# Side-chain replacements in a minibinder against a DUF5615 protein

The target was a DUF5615 domain-containing protein from the Terrabacteria group.

Target sequence: MNFLADENLDKLVDRLRQDGHFVWYVAEMERGISDDVVLDLANQEGALLLTSDKDFGELVFRLRRIASGVVLLVMRSRKI

Starting binder sequence: MIYVIILRLYRSKNGKIFVLKLDAIFDDDKDIKKLKIYFKKYDDDDDFVDYDDDDIYKRLEKVLKNNDDAEDILANAVALIINFFLELIKKQ

Predicted structure:
Amino acid sequence: MNFLADENLDKLVDRLRQDGHFVWYVAEMERGISDDVVLDLANQEGALLLTSDKDFGELVFRLRRIASGVVLLVMRSRKI
Amino acid sequence: MIYVIILRLYRSKNGKIFVLKLDAIFDDDKDIKKLKIYFKKYDDDDDFVDYDDDDIYKRLEKVLKNNDDAEDILANAVALIINFFLELIKKQ
Repeated sequence: MNFLADENLDKLVDRLRQDGHFVWYVAEMERGISDDVVLDLANQEGALLLTSDKDFGELVFRLRRIASGVVLLVMRSRKI
Repeated sequence: MIYVIILRLYRSKNGKIFVLKLDAIFDDDKDIKKLKIYFKKYDDDDDFVDYDDDDIYKRLEKVLKNNDDAEDILANAVALIINFFLELIKKQ
């Protein structure tokens, strides 16, 4: 499967690559690359977008800016 | 510490939309306190199906036990669920 990973997902990207997936990782791309160029690449390659930005991910999927799909991930910790 | 994972996975394939929702809670003792998995295919007028798969629960327990670092646990657990979602779609 092809993935396009947003920033700050280093360990997830490594694991998905170990599992045999192809991952374009935004943190490895040129600085200042626009969201539009990133989304166009994902659509060209039939990639799922991986993002921890729920509002961005829901917006791009709802507006059909990403054709193949989205993985929204939210991770939280709380002291007891 | 309590750790919360919330995943919402959406895939469009062949004019069909597949959705997986996962909520998981675990603690520093690596006990799974909550695991809810819901899967839906919108092409069939189907409701969400509550998914109970002992295999995915056991795989998650193994990730928790084999890793000490929270970032490793989170990455390995999320990758596991992504692969599980892709497997479910292939069976459709």

All structures and outcomes were computed rather than measured, with each effect judged by comparing predicted interfaces.

## 1. Val4Glu

Val4Glu, in the binder's first strand, left predicted binding about the same. Glutamate kept the backbone hydrogen bond to target Arg76 and added salt bridges to target Arg76 and Arg78. These may only have offset the loss of valine, which favors strands more. The starting sequence remained the current lead.

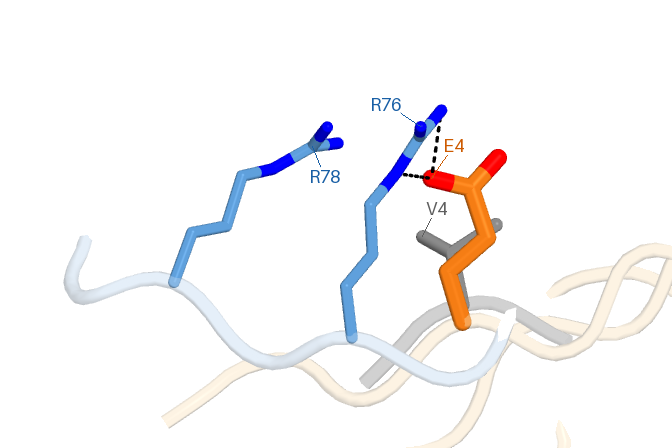
Val4Glu beside target Arg76 and Arg78, with the old side chain gray, the new one orange and target residues blue. The close-ups each come from a single predicted structure, whose polar contacts are dashed; some don't hold up in repeat predictions, and the text doesn't count them.

## 2. Leu9Gln

With Leu9Gln, farther along that strand, predicted binding was far weaker. Leucine had rested against target Val71, whereas glutamine only grazed target Phe61, Ser68 and Gly69 as the binder shifted. A polar amide was probably a poor partner for that hydrophobic spot.

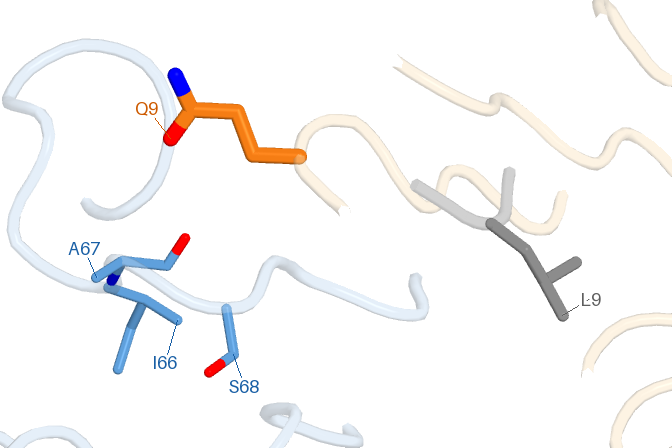
Leu9Gln near target Ile66, Ala67 and Ser68, with the old binder overlaid on the new pose.

## 3. Leu7Glu

The first-strand replacement Leu7Glu was predicted to destabilize the complex severely. Leucine's contact with target Leu73 dwindled to a faint touch, and binder Met1 and Arg11 also lost contacts. Placing a carboxylate against a nonpolar side chain likely cost hydration without offering a compensating charge.

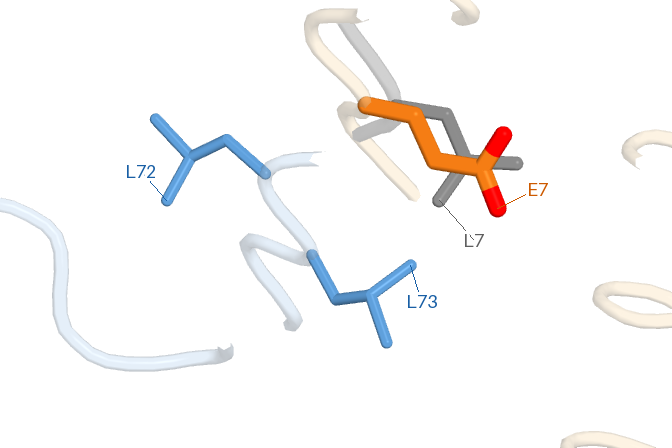
Leu7Glu with target Leu72 and Leu73.

## 4. Tyr10Phe

Tyr10Phe, which removed a hydroxyl from the first strand, was expected to make little difference and was not kept. Both rings lay against target Phe61 and Leu72, and both backbones hydrogen-bonded to target Val70. In this setting the hydroxyl appeared dispensable.

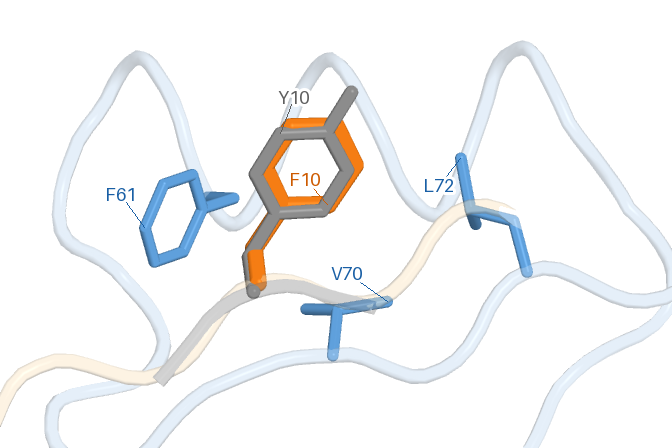
Tyr10Phe among target Phe61, Val70 and Leu72.

## 5. Leu7Pro

Leu7Pro was expected to hurt greatly. The binder moved, and position 7 left target Leu73 for Phe61 and Gly69. Proline lacks an amide hydrogen and restricts the backbone, so it may have distorted the strand as well as removing leucine's hydrophobic contact.

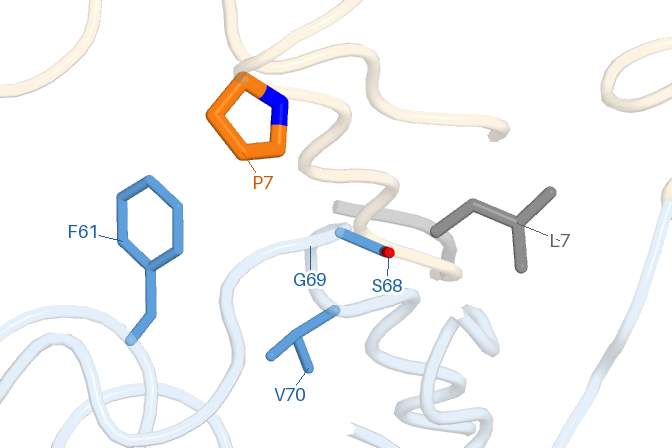
Leu7Pro near target Phe61, Gly69 and Val70, with the old binder overlaid on the new pose.

## 6. Leu86Asp

In the binder's second helix, Leu86Asp made predicted binding weaker. Leucine had leaned on target Met1, which aspartate scarcely reached. Binder Arg11 and Ile82 also lost contacts, although others appeared elsewhere. A short, charged side chain presumably suited the nonpolar methionine poorly.

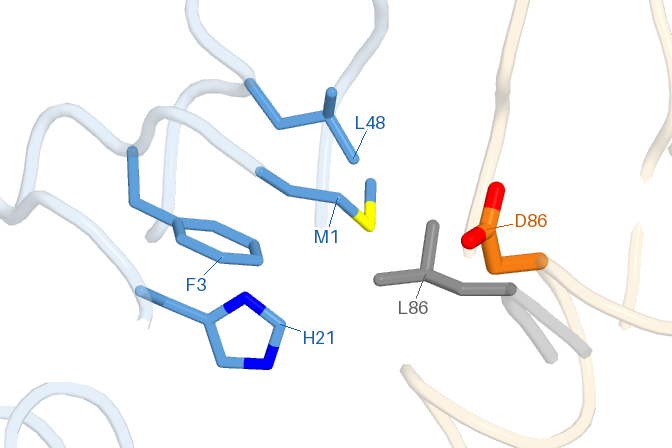
Leu86Asp with target Met1, Phe3, His21 and Leu48.

## 7. Tyr3His and Ala79Val

Together, Tyr3His in the first strand and Ala79Val in the second helix were predicted to stabilize the complex. This design became the current lead, and both replacements were carried forward.

Histidine hydrogen-bonded to target Ser77, which tyrosine had simply rested against. Valine kept alanine's contact with target Arg15 and also reached Leu16, plausibly filling space beside the target helix. Binder Ile5, Phe26 and Ala70 gained contacts with target Met75, while binder Arg11 and Ile82 lost some packing. Neither replacement was tested alone, so the credit could not be divided.

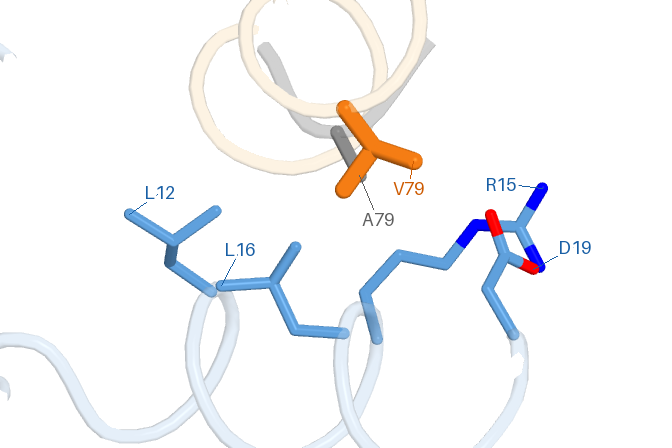
Ala79Val with target Leu12, Arg15, Leu16 and Asp19.

## 8. Ile6Gly

Predicted binding fell far below that of the current lead with Ile6Gly, in the first strand. The backbone hydrogen bond to target Val74 survived, but binder Phe26 and Ala70 lost touch with target Met75. Glycine's flexibility may have loosened a strand that the branched isoleucine had kept extended.

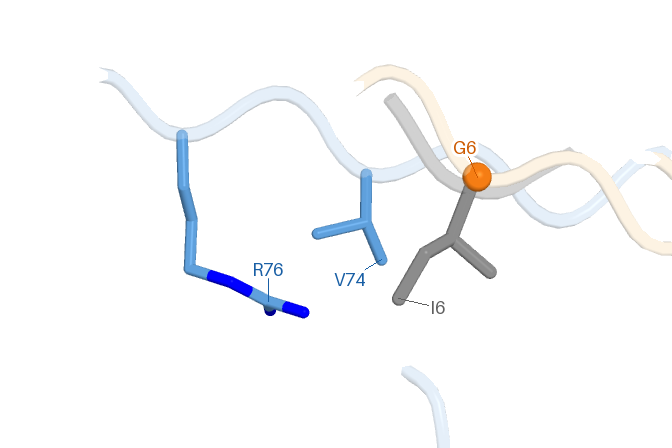
Ile6Gly beside target Val74 and Arg76.

## 9. Ile2Leu and Tyr10Trp

The first-strand pair Ile2Leu and Tyr10Trp was expected to hurt. Leucine preserved the contacts with target Arg78 and Ile80, and tryptophan kept target Phe61 while spreading onto Gly69 and Val70. Elsewhere, binder Ile5 and Phe26 parted from target Met75, and binder Arg8 lost its packing against target Leu72. The larger ring may have disturbed the fit, but either replacement could have been responsible.

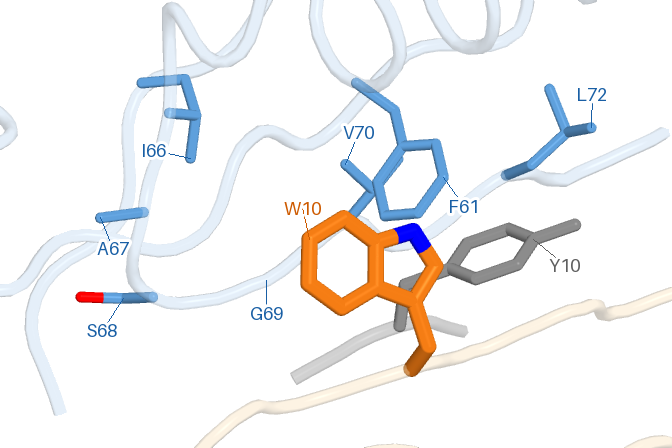
Tyr10Trp with target residues including Phe61, Gly69, Val70 and Leu72.

## 10. Tyr10Trp and Ser12Asn

Combining Tyr10Trp with nearby Ser12Asn gave much weaker predicted binding. Position 10 lost its backbone hydrogen bond to target Val70, and position 12 lost its bond to target Ser68 without finding a lasting partner. The strand slipped by one residue, so binder Met1, His3 and Ile5 now paired with target Arg78, Arg76 and Val74. No such slip had accompanied tryptophan in the previous design, suggesting that asparagine or the combination caused it.

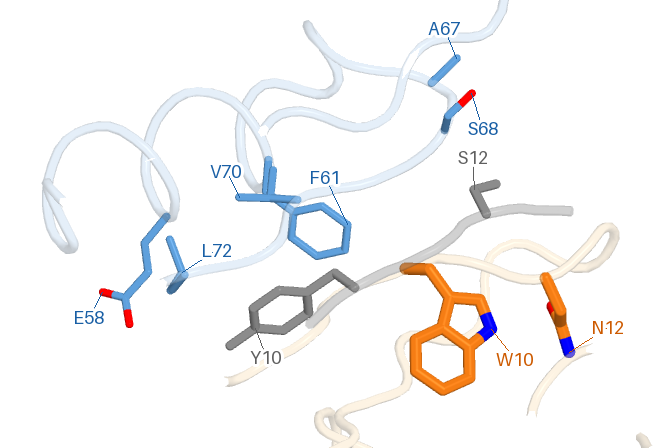
Tyr10Trp and Ser12Asn near target Phe61, Ser68, Val70 and Leu72.

## 11. Val4Met and Leu7Arg

A design carrying Val4Met and Leu7Arg was predicted to destabilize the complex greatly. The binder shifted, leaving methionine without the backbone bond to target Arg76, while arginine left target Leu73 and merely brushed Val70. This fitted a need for a hydrophobic residue at position 7, though methionine's share was unknown.

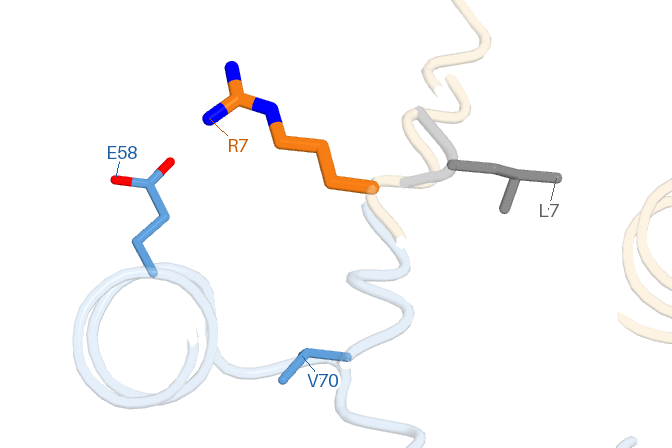
Leu7Arg near target Glu58 and Val70, with the old binder overlaid on the new pose.

## 12. Val4Asn

Val4Asn alone made predicted binding far weaker. The backbone bond to target Arg76 persisted, and the contacts did not explain the loss. One possibility was that asparagine, a poor strand former, lacked the salt bridges that may have compensated for glutamate here.

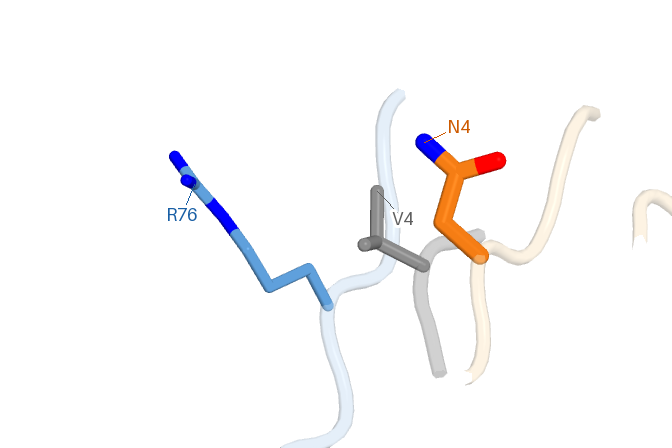
Val4Asn beside target Arg76.

## 13. Ile17Arg

Ile17Arg, in the binder's second strand, was expected to help, and this design became the current lead. Isoleucine had touched only target Phe61. Arginine kept that contact, hydrogen-bonded to the same residue's backbone and reached target Arg64. Its long nonpolar stem and polar tip apparently outweighed any repulsion between the two arginines.

Binder Tyr10 also gained a hydrogen bond to target Glu58, and binder Tyr42 met target Phe61. Binder Arg11 exchanged its contact with target Met1 for a hydrogen bond to the backbone of target Ser68.

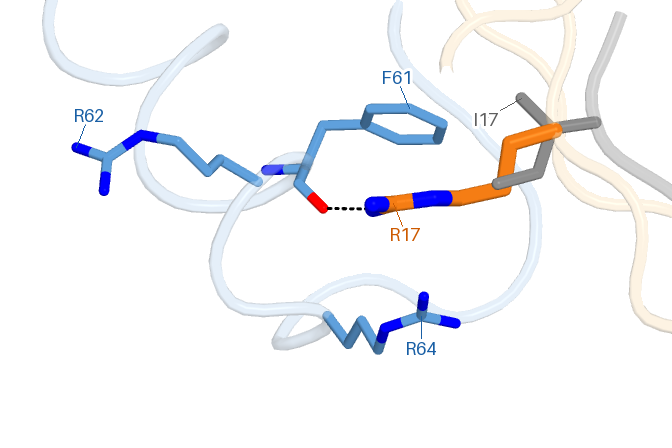
Ile17Arg with target Phe61, Arg62 and Arg64.

## 14. Tyr10Leu

Against the current lead, Tyr10Leu was predicted to destabilize the complex severely. Tyrosine had engaged target Glu58, Phe61, Val70 and Leu72, but the leucine variant could not be placed reliably, so its contacts were unknown. Since phenylalanine had been tolerated earlier, losing the aromatic ring seemed the likeliest cause.

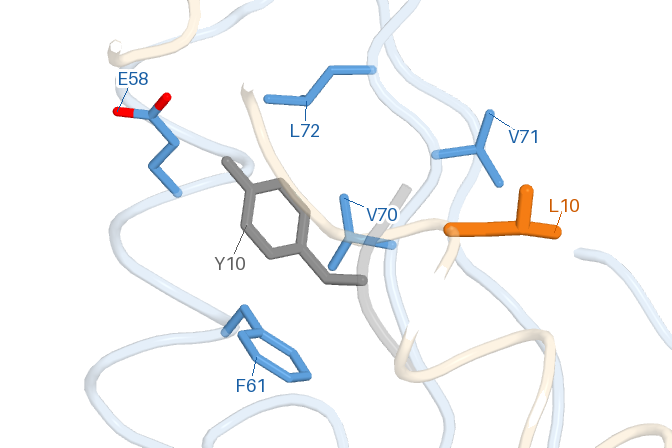
Tyr10Leu overlaid on the earlier design's pose, near target Glu58, Phe61, Val70 and Leu72.

## 15. Arg8Lys and Tyr10Leu

When first-strand Arg8Lys accompanied Tyr10Leu, predicted binding was far weaker than for the current lead. No dependable arrangement emerged, leaving the fate of position 8's contacts with target Leu72 uncertain. Tyr10Leu alone had been enough for a large loss, and lysine did not rescue it.

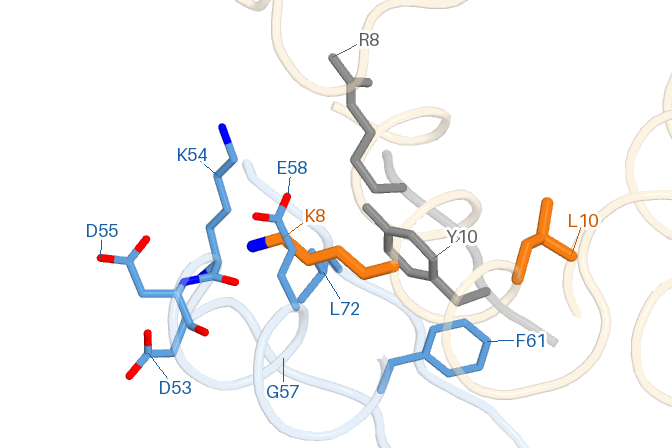
Arg8Lys and Tyr10Leu overlaid on the earlier design's pose, near target Lys54, Glu58, Phe61 and Leu72.

## 16. Arg8Lys

By itself, Arg8Lys was expected to hurt. Lysine retained the backbone bond and packing with target Leu72 and added a salt bridge to target Glu58. In the binder's helix, however, Asp72 lost its salt bridge to target Lys11, and Ala75 and Val78 lost contact with target Lys11 and Leu12, respectively. Those losses may have outweighed the local gain.

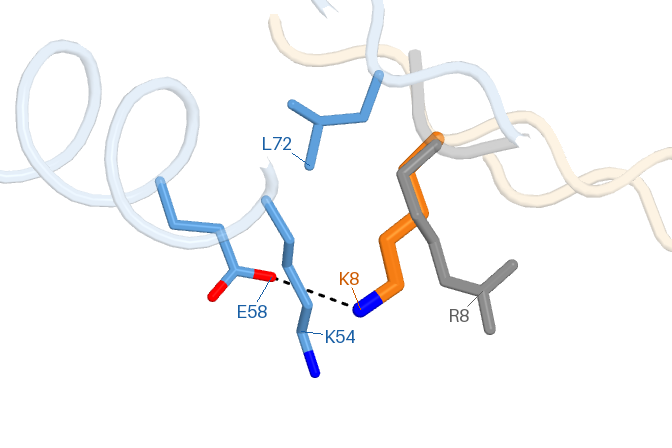
Arg8Lys with target Lys54, Glu58 and Leu72.

## 17. Tyr10Leu and Ser12Glu

Much weaker predicted binding followed from Tyr10Leu with Ser12Glu. Leucine still touched target Glu58 and Phe61 and kept the backbone bond to target Val70, but lacked tyrosine's hydrogen bond to Glu58 and contact with target Leu72. Glutamate traded serine's backbone bond to target Ser68 for a salt bridge with target Arg64. The new charge pair evidently could not make up for these losses.

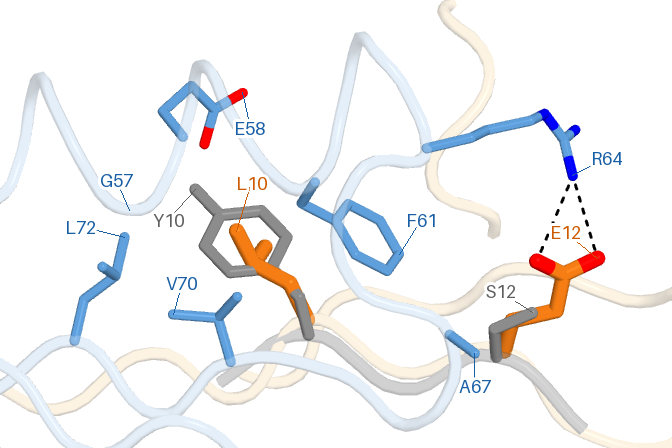
Tyr10Leu and Ser12Glu near target Glu58, Phe61, Arg64 and Leu72.

## 18. Leu7Phe and Val79Thr

Leu7Phe in the strand and Val79Thr in the helix were together predicted to destabilize the complex. Phenylalanine maintained contact with target Leu73, but threonine lost target Arg15 and hardly reached Leu16. Binder Val78 also parted from target Leu73. Crowding by the ring, or threonine's hydroxyl in place of a methyl group, could each have contributed.

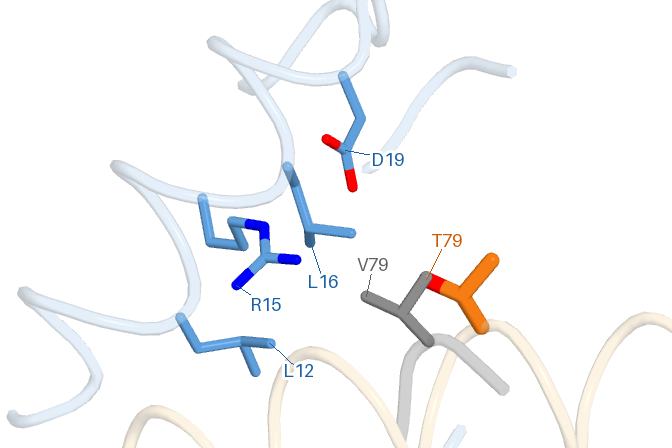
Val79Thr with target Leu12, Arg15, Leu16 and Asp19.

## What the predictions favored

Design 13, carrying Tyr3His, Ile17Arg and Ala79Val, was the best overall. Its interface was modelled with confidence, and its predicted binding was far stronger than that of the starting binder.

Final binder sequence: MIHVIILRLYRSKNGKRFVLKLDAIFDDDKDIKKLKIYFKKYDDDDDFVDYDDDDIYKRLEKVLKNNDDAEDILANAVVLIINFFLELIKKQ

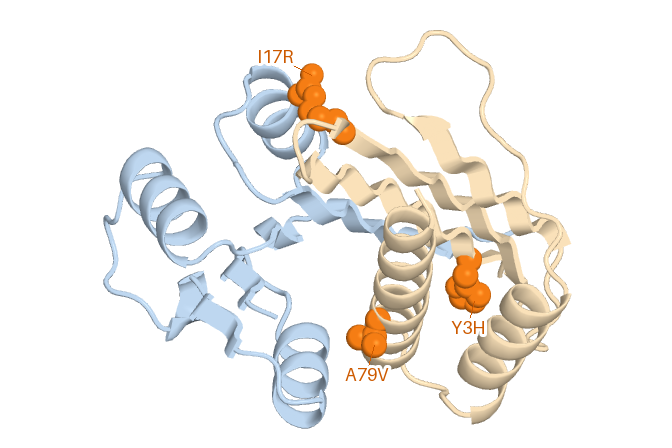
The whole final complex, with the target pale blue, the binder pale orange and side chains that differ from the start as orange spheres.

The predictions favored a binder strand whose even positions from 2 to 12 paired, backbone to backbone, with the target from Arg78 back to Ser68. Strand-forming side chains such as binder Val4 and Ile6 suited it, although glutamate was tolerated at position 4. Leucines at binder positions 7 and 9 covered target Leu73 and Val71. Position 10 did best with tyrosine, or phenylalanine in the starting background, against target Phe61 and Leu72. Arginine was preferred to lysine at position 8 and to isoleucine at position 17.

On the binder's helix, the predictions favored nonpolar contacts, with Leu86 against target Met1 and Val79 against target Arg15 and Leu16. The gain with Val79 was seen only alongside binder His3, which hydrogen-bonded to target Ser77.

Binder choices to avoid were asparagine at 4, glycine at 6, glutamate or proline at 7, glutamine at 9, leucine at 10 and aspartate at 86. Tryptophan at 10, arginine at 7 and replacements of Ser12 also fared poorly, but were tested only in combinations. No design that added a salt bridge improved predicted binding, so preserving the strand pairing and its hydrophobic contacts appeared to matter more.